The starting design is a 125-residue nanobody with all three CDR loops resting on its target, a Bacteroidota protein containing a Phage-Barnase-EndoU-ColicinE5/D-RelE like nuclease 2 domain.

Target sequence: MAIEVKTDGENLIFEDYEKRRITIKQNDYLELMSLEEKRAVRPALEDCLKNPTEVWWNKEEIEAVDYFYYKYIKLFSNLVFVAFVVIDDASNFELNNFYAYNENEFKLAEQERKGQLILSNSR

Starting nanobody: QVQLVESGGGLVQAGGSLRLACIASGRSFRRYVYAWFRQAPGKEREFVAAIPFIGSPTYYGESVKGRFTISRDNAKNTVYLQMNRLKPEDTAVYFCAADLGIIGRLLAPESYDFWGQGTQVTVSS

Here is the predicted structure of the unmutated complex.
């Protein structure tokens, strides 16, 4: 059974573990997924958003502007997937980027686990 | 697509400082991960530092940790590498690299799709 991906004509729409709407403009998504090997991780990205192992909340000030974001982390047997979701002034969730750490770099992935832990599914 | 142009290389005495700049052009400057790599003659490219988009930490190679600082200026679409307490061993061509969506080895050159042409840094005794 194929997973259906929604769109509103300008954005791709993803759903997270609380049924929240996460969007990305089509042109931004095409740029993010410009290579076949990056497009191949789309199922992991979708699973990371829907069934994360951990979710971290952060606030960061850059050039005197506050940015708010979530990091959705999914632990696979051979991969640590991290999706970065930025929250805008209107409380919209926008997919910003991702890292897919392979087993050689799992120690680097530990540095992503910072901020306020919102969700932990340690199994 | 992003295009990268490095500047700021040159000759400097050991113990001195130098600041490299990487000017990025194209869409989505803020979404890219930027990194510096260096290559000395006869050696493979070595990871120096990476600065991601918002929410991800910076990373440094062990040989430069505590001496080099990577930073970005989003208003100028520019990534910087501040190099302090330079040593002759830091002599190399320094390359700016960028990528969107990192798969696999963040510290490896093959994980980055976009590269500048490099700028020479020479540290004399």

Residues are numbered sequentially along each chain, without an antibody numbering scheme. CDR1 faces an acidic patch around the target's Asp28 and Glu31, and CDR2 lies on a sheet carrying its Ile62, Tyr67 and Tyr69. CDR3 runs past the target's Lys38 and pairs, backbone to backbone, with the strand from Phe98 to Ala100. Every structure and binding effect we discuss is computed, and none is measured.

## Step 1: Position 102

With valine in place of Ile102 in CDR3, predicted binding is essentially unchanged. Both residues make backbone hydrogen bonds with the target's Phe98 and Ala100, and both lean on its Tyr99, so isoleucine's extra carbon seems dispensable. The starting design remains the current lead.

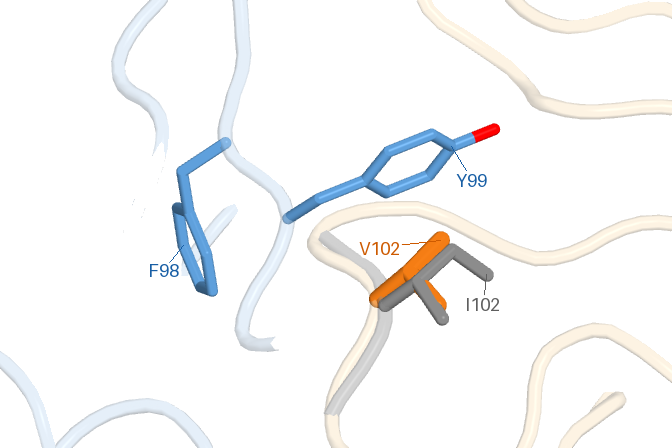
Valine in place of Ile102 near the target's Phe98 and Tyr99, with the old side chain gray, the new one orange and target residues blue. These views use one predicted model apiece and draw its polar contacts as dashes; a bond that most other predictions lack is treated as absent in the text.

## Step 2: Position 106

Isoleucine in place of Leu106 has a neutral predicted effect. The backbone hydrogen bond to the target's Glu105 survives, while packing against its Tyr99 disappears. The binder's Pro52 now touches that tyrosine, and shifts like this may compensate. We keep leucine.

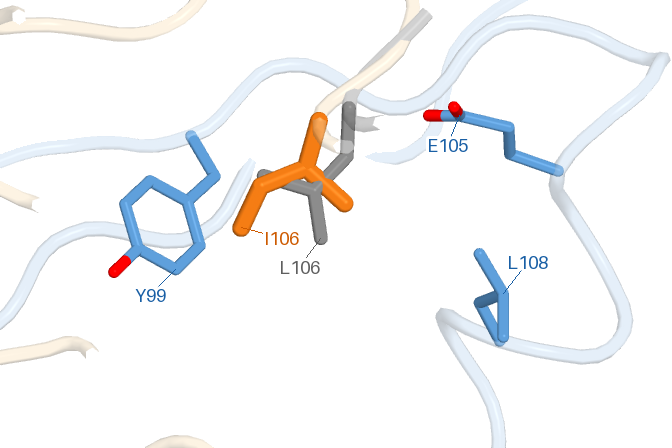
Isoleucine in place of Leu106, with the target's Tyr99, Glu105 and Leu108.

## Step 3: Position 106

Lysine in place of Leu106 gives a far poorer predicted binder. No reliable pose emerges, so we have no new contacts to inspect. Since isoleucine is tolerated, the likely trouble is putting a charge in the nonpolar surroundings of the target's Tyr99. Leucine stays.

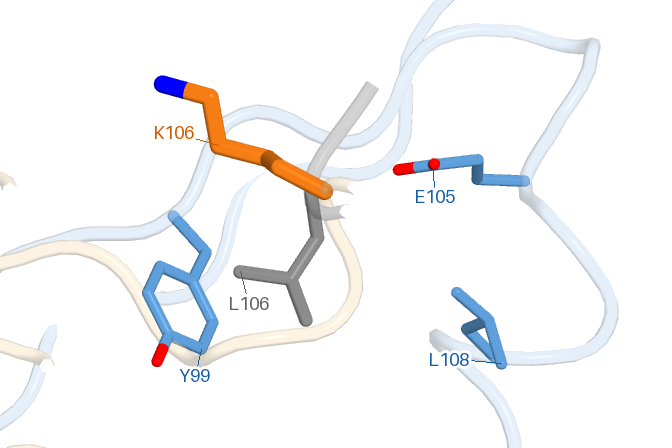
Lysine in place of Leu106, overlaid on the earlier pose, with the target's Tyr99, Glu105 and Leu108.

## Step 4: Position 32

With phenylalanine in place of Tyr32 in CDR1, the design is expected to be a much weaker binder, and its placement becomes uncertain. The change removes only the hydroxyl, which hydrogen-bonds to the target's Glu31. That suggests an important bond, and we retain tyrosine.

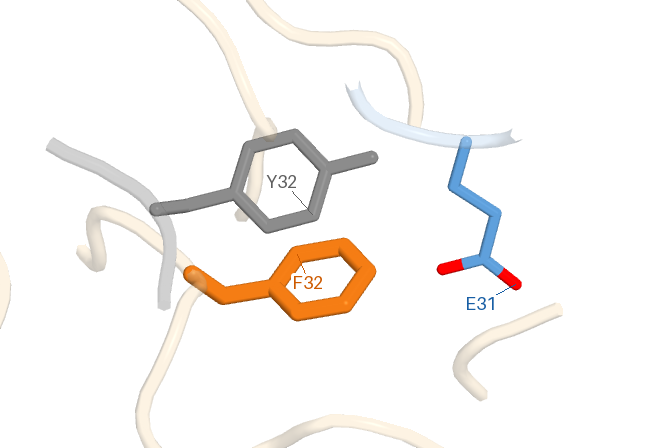
Phenylalanine in place of Tyr32, beside the target's Glu31.

## Step 5: Position 55

For phenylalanine in place of Gly55 in CDR2, the predicted effect is negative. The ring settles against the target's Tyr67 and Tyr69, but glycine's backbone hydrogen bond to its Lys71 is gone. The salt bridge from the binder's Asp99 to the target's Lys38 also goes. The added packing apparently cannot pay for the lost polar contacts, so glycine remains.

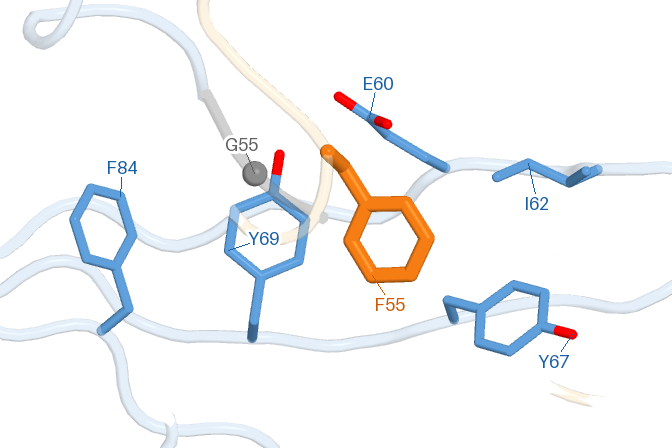
Phenylalanine in place of Gly55, among the target's Glu60, Ile62, Tyr67, Tyr69 and Phe84.

## Step 6: Position 59

Arginine in place of Tyr59 has a strongly negative predicted effect. Tyrosine hydrogen-bonds to the target's Tyr101 and lies against its Leu108 and Gln111, whereas the variant finds no dependable pose. A flexible, charged chain may be a poor substitute for a flat ring here. The current lead stands.

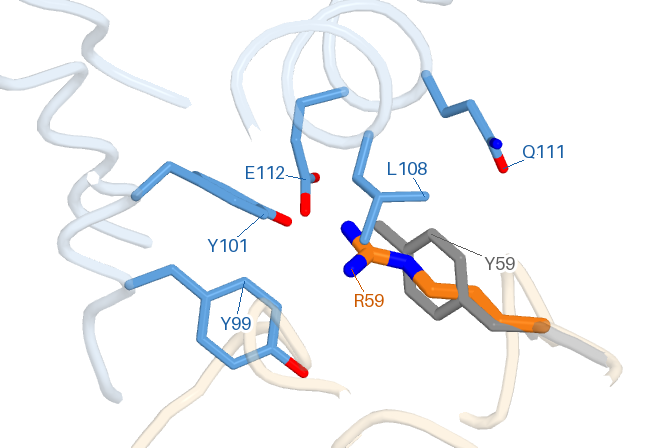
Arginine in place of Tyr59, overlaid on the earlier pose, with the target's Tyr99, Tyr101, Leu108, Gln111 and Glu112.

## Step 7: Position 100

Tryptophan in place of Leu100 in CDR3 gives a better predicted binder. Like leucine, it rests on the target's Glu31 and Leu32 and makes a backbone hydrogen bond to Lys38. It also reaches the target's Asp28 and Asn97 and hydrogen-bonds to the backbone of Asn96. The broad indole ring, with its NH donor, plausibly fills this partly polar site more completely. This design becomes the current lead.

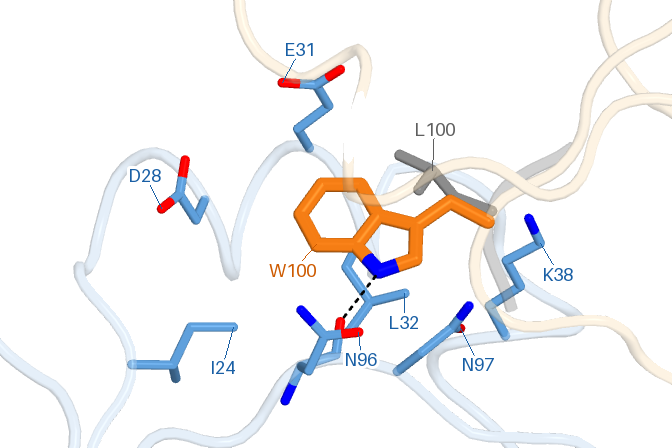
Tryptophan in place of Leu100, with the target's Ile24, Asp28, Glu31, Leu32, Lys38, Asn96 and Asn97.

## Step 8: Position 100

With arginine in place of Trp100, we expect a far weaker binder, and the complex has no trustworthy pose. The target's Asp28 and Glu31 might seem to invite a positive charge, but its Leu32 and Lys38 are close too. Leucine and tryptophan both do better, suggesting a need for hydrophobic bulk. We keep tryptophan.

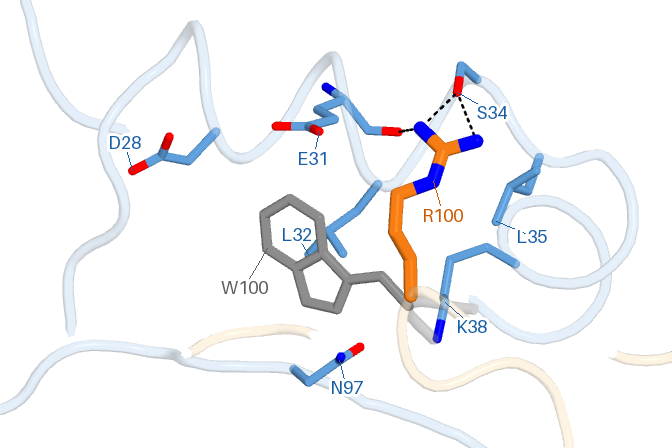
Arginine in place of Trp100, with the target's Asp28, Glu31, Leu32, Ser34, Leu35, Lys38 and Asn97.

## Step 9: Position 30

Serine in place of Arg30 leaves predicted binding about where it is. Arginine only grazes the target's Tyr67, and serine makes no lasting contact, so this CDR1 position appears peripheral. The change is not carried forward.

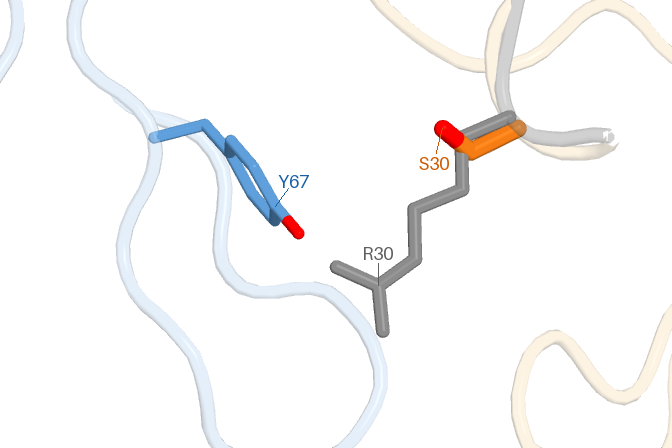
Serine in place of Arg30, near the target's Tyr67.

## Step 10: Position 103

With valine in place of Ile103 in CDR3, the predicted effect is positive. Isoleucine touches the target's Glu37, Lys38, Val41 and Ala100, while valine keeps only Lys38 and Val41. A smaller side chain may sit more comfortably against this helix, though the contacts alone do not explain the gain. Valine joins Trp100 in the current lead.

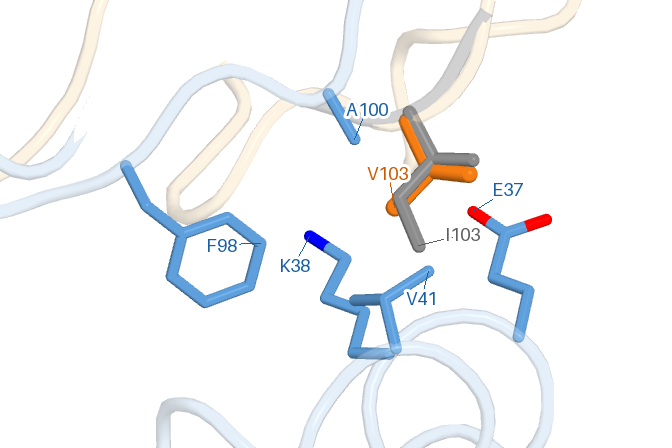
Valine in place of Ile103, with the target's Glu37, Lys38, Val41, Phe98 and Ala100.

## Step 11: Position 54

Valine in place of Ile54 makes a poorer predicted binder. Isoleucine spans the target's Ile62 and Tyr69, but valine reaches only Tyr69. On this hydrophobic patch the extra carbon seems useful, and we hold on to isoleucine.

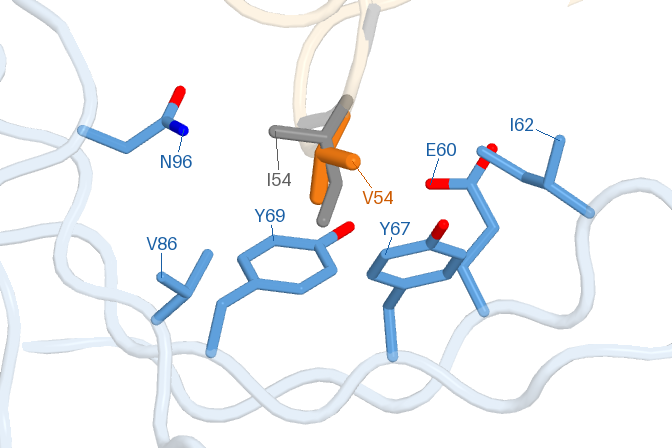
Valine in place of Ile54, with the target's Glu60, Ile62, Tyr67, Tyr69, Val86 and Asn96.

## Step 12: Position 32

For isoleucine in place of Tyr32, the predicted effect is sharply negative. The hydrogen bond to the target's Glu31 vanishes, with no stable contact replacing it, and the binder's Trp100 loses its hold on the target's Asn96 and Asn97. Neither phenylalanine nor isoleucine offers a hydroxyl, which strengthens the inference that this group matters. Tyrosine stays.

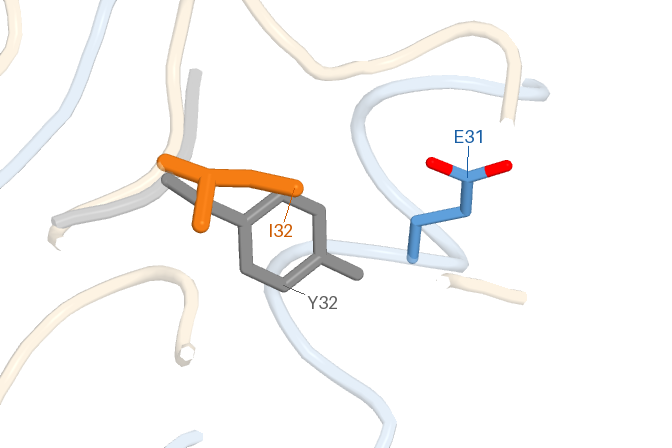
Isoleucine in place of Tyr32, beside the target's Glu31.

## Step 13: Position 56

Phenylalanine in place of Ser56 is expected to yield a weaker binder. Serine's hydrogen bond to the target's Glu112 gives way to packing against Gln111 and Glu112, and the neighboring binder residue Gly55 loses its bond to the target's Lys71. A small donor probably suits this polar spot better than a bulky ring. We keep serine.

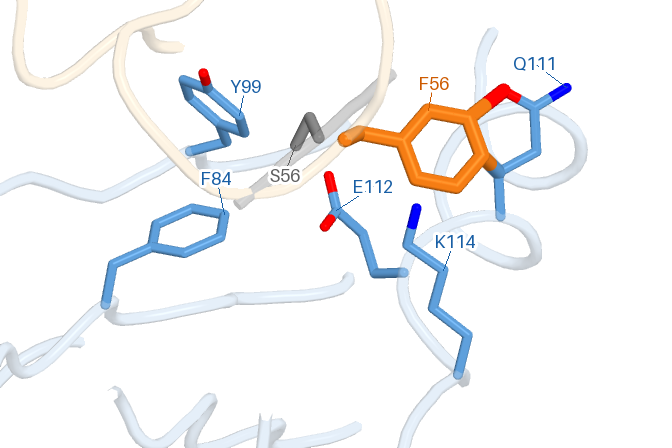
Phenylalanine in place of Ser56, with the target's Phe84, Tyr99, Gln111, Glu112 and Lys114.

## Step 14: Position 107

Serine in place of Leu107 produces a much poorer predicted binder. In the current lead, leucine lies against the target's Glu105 and Leu108 and makes a backbone hydrogen bond to Glu105. Serine merely brushes that glutamate, and the binder's Gly101 and Gly104 each lose a backbone bond. Leucine may help anchor the whole loop, and it stays.

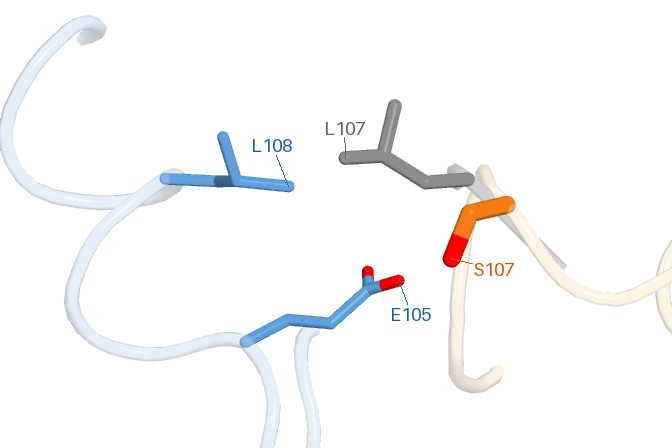
Serine in place of Leu107, with the target's Glu105 and Leu108.

## Step 15: Position 102

With tryptophan in place of Ile102, the design is expected to be a far weaker binder. The strand pairing persists, and packing extends from the target's Tyr99 to its Ala100 and Tyr101. However, the binder's Ser28, Arg105 and Leu106 each lose a contact. Given that valine is tolerated, the large ring may be nudging the nanobody out of position. We retain isoleucine.

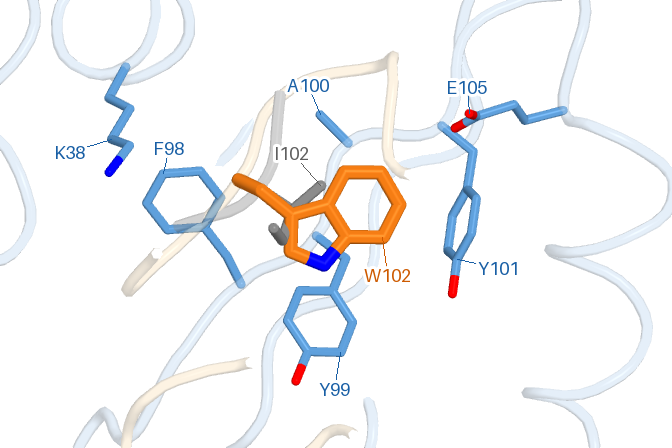
Tryptophan in place of Ile102, with the target's Lys38, Phe98, Tyr99, Ala100, Tyr101 and Glu105.

## Step 16: Position 107

Valine in place of Leu107 has a negative predicted effect, though milder than serine's. It preserves the backbone hydrogen bond to the target's Glu105 but no longer packs against Glu105 or Leu108. The order of leucine, valine, then serine suggests that both hydrophobicity and reach count. Leucine remains.

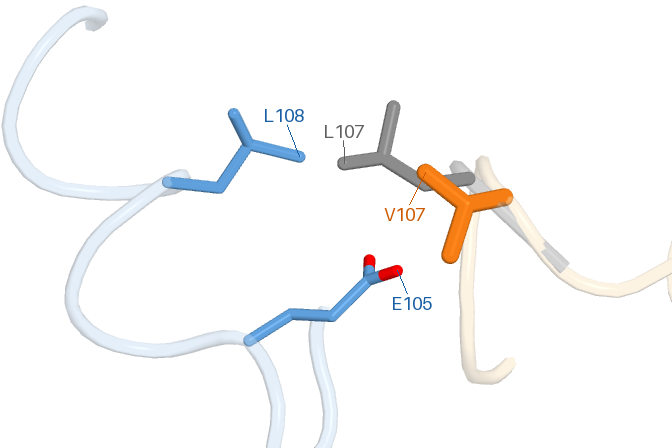
Valine in place of Leu107, with the target's Glu105 and Leu108.

## What this target wants

The best design comes from step 10 and carries tryptophan in place of Leu100 and valine in place of Ile103. It is a far better predicted binder than the start, with a confidently modelled interface.

Final nanobody: QVQLVESGGGLVQAGGSLRLACIASGRSFRRYVYAWFRQAPGKEREFVAAIPFIGSPTYYGESVKGRFTISRDNAKNTVYLQMNRLKPEDTAVYFCAADWGIVGRLLAPESYDFWGQGTQVTVSS

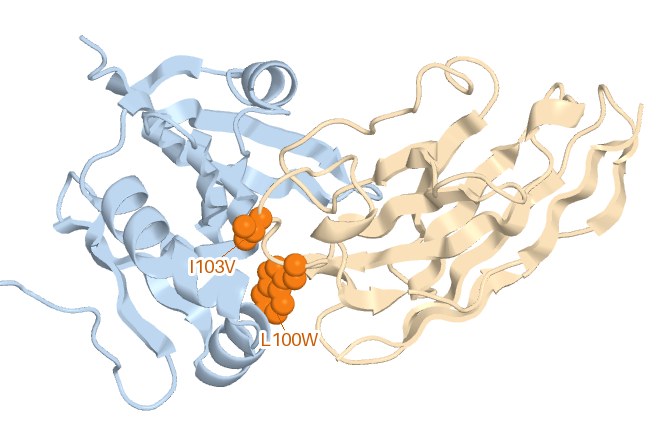
The whole final complex, with the target pale blue, the binder pale orange and the side chains that differ from the start as orange spheres.

In CDR3, the predictions favor tryptophan at 100, against the target's Asp28, Glu31 and Leu32, and compact valine at 103, against its Lys38 and Val41. They favor isoleucine or valine at 102, where the backbones pair, leucine or isoleucine at 106, and leucine at 107 to reach the target's Leu108.

In CDR1, they favor Tyr32 with its hydroxyl on the target's Glu31, while position 30 accepts arginine or serine. The binder's Arg27, Arg31, Asp99 and Asp113 supply modelled salt bridges, though no step tests them. In CDR2, the preferred residues are Ile54 on the hydrophobic patch, small Gly55 and Ser56 for hydrogen bonding, and Tyr59 against the target's Leu108.

The predictions argue against positive charges at binder positions 59, 100 and 106, bulky rings at 55, 56 and 102, shorter side chains at 54 and 107, and loss of the hydroxyl at 32. They favor side chains sized to each site, adding packing while preserving the surrounding hydrogen bonds.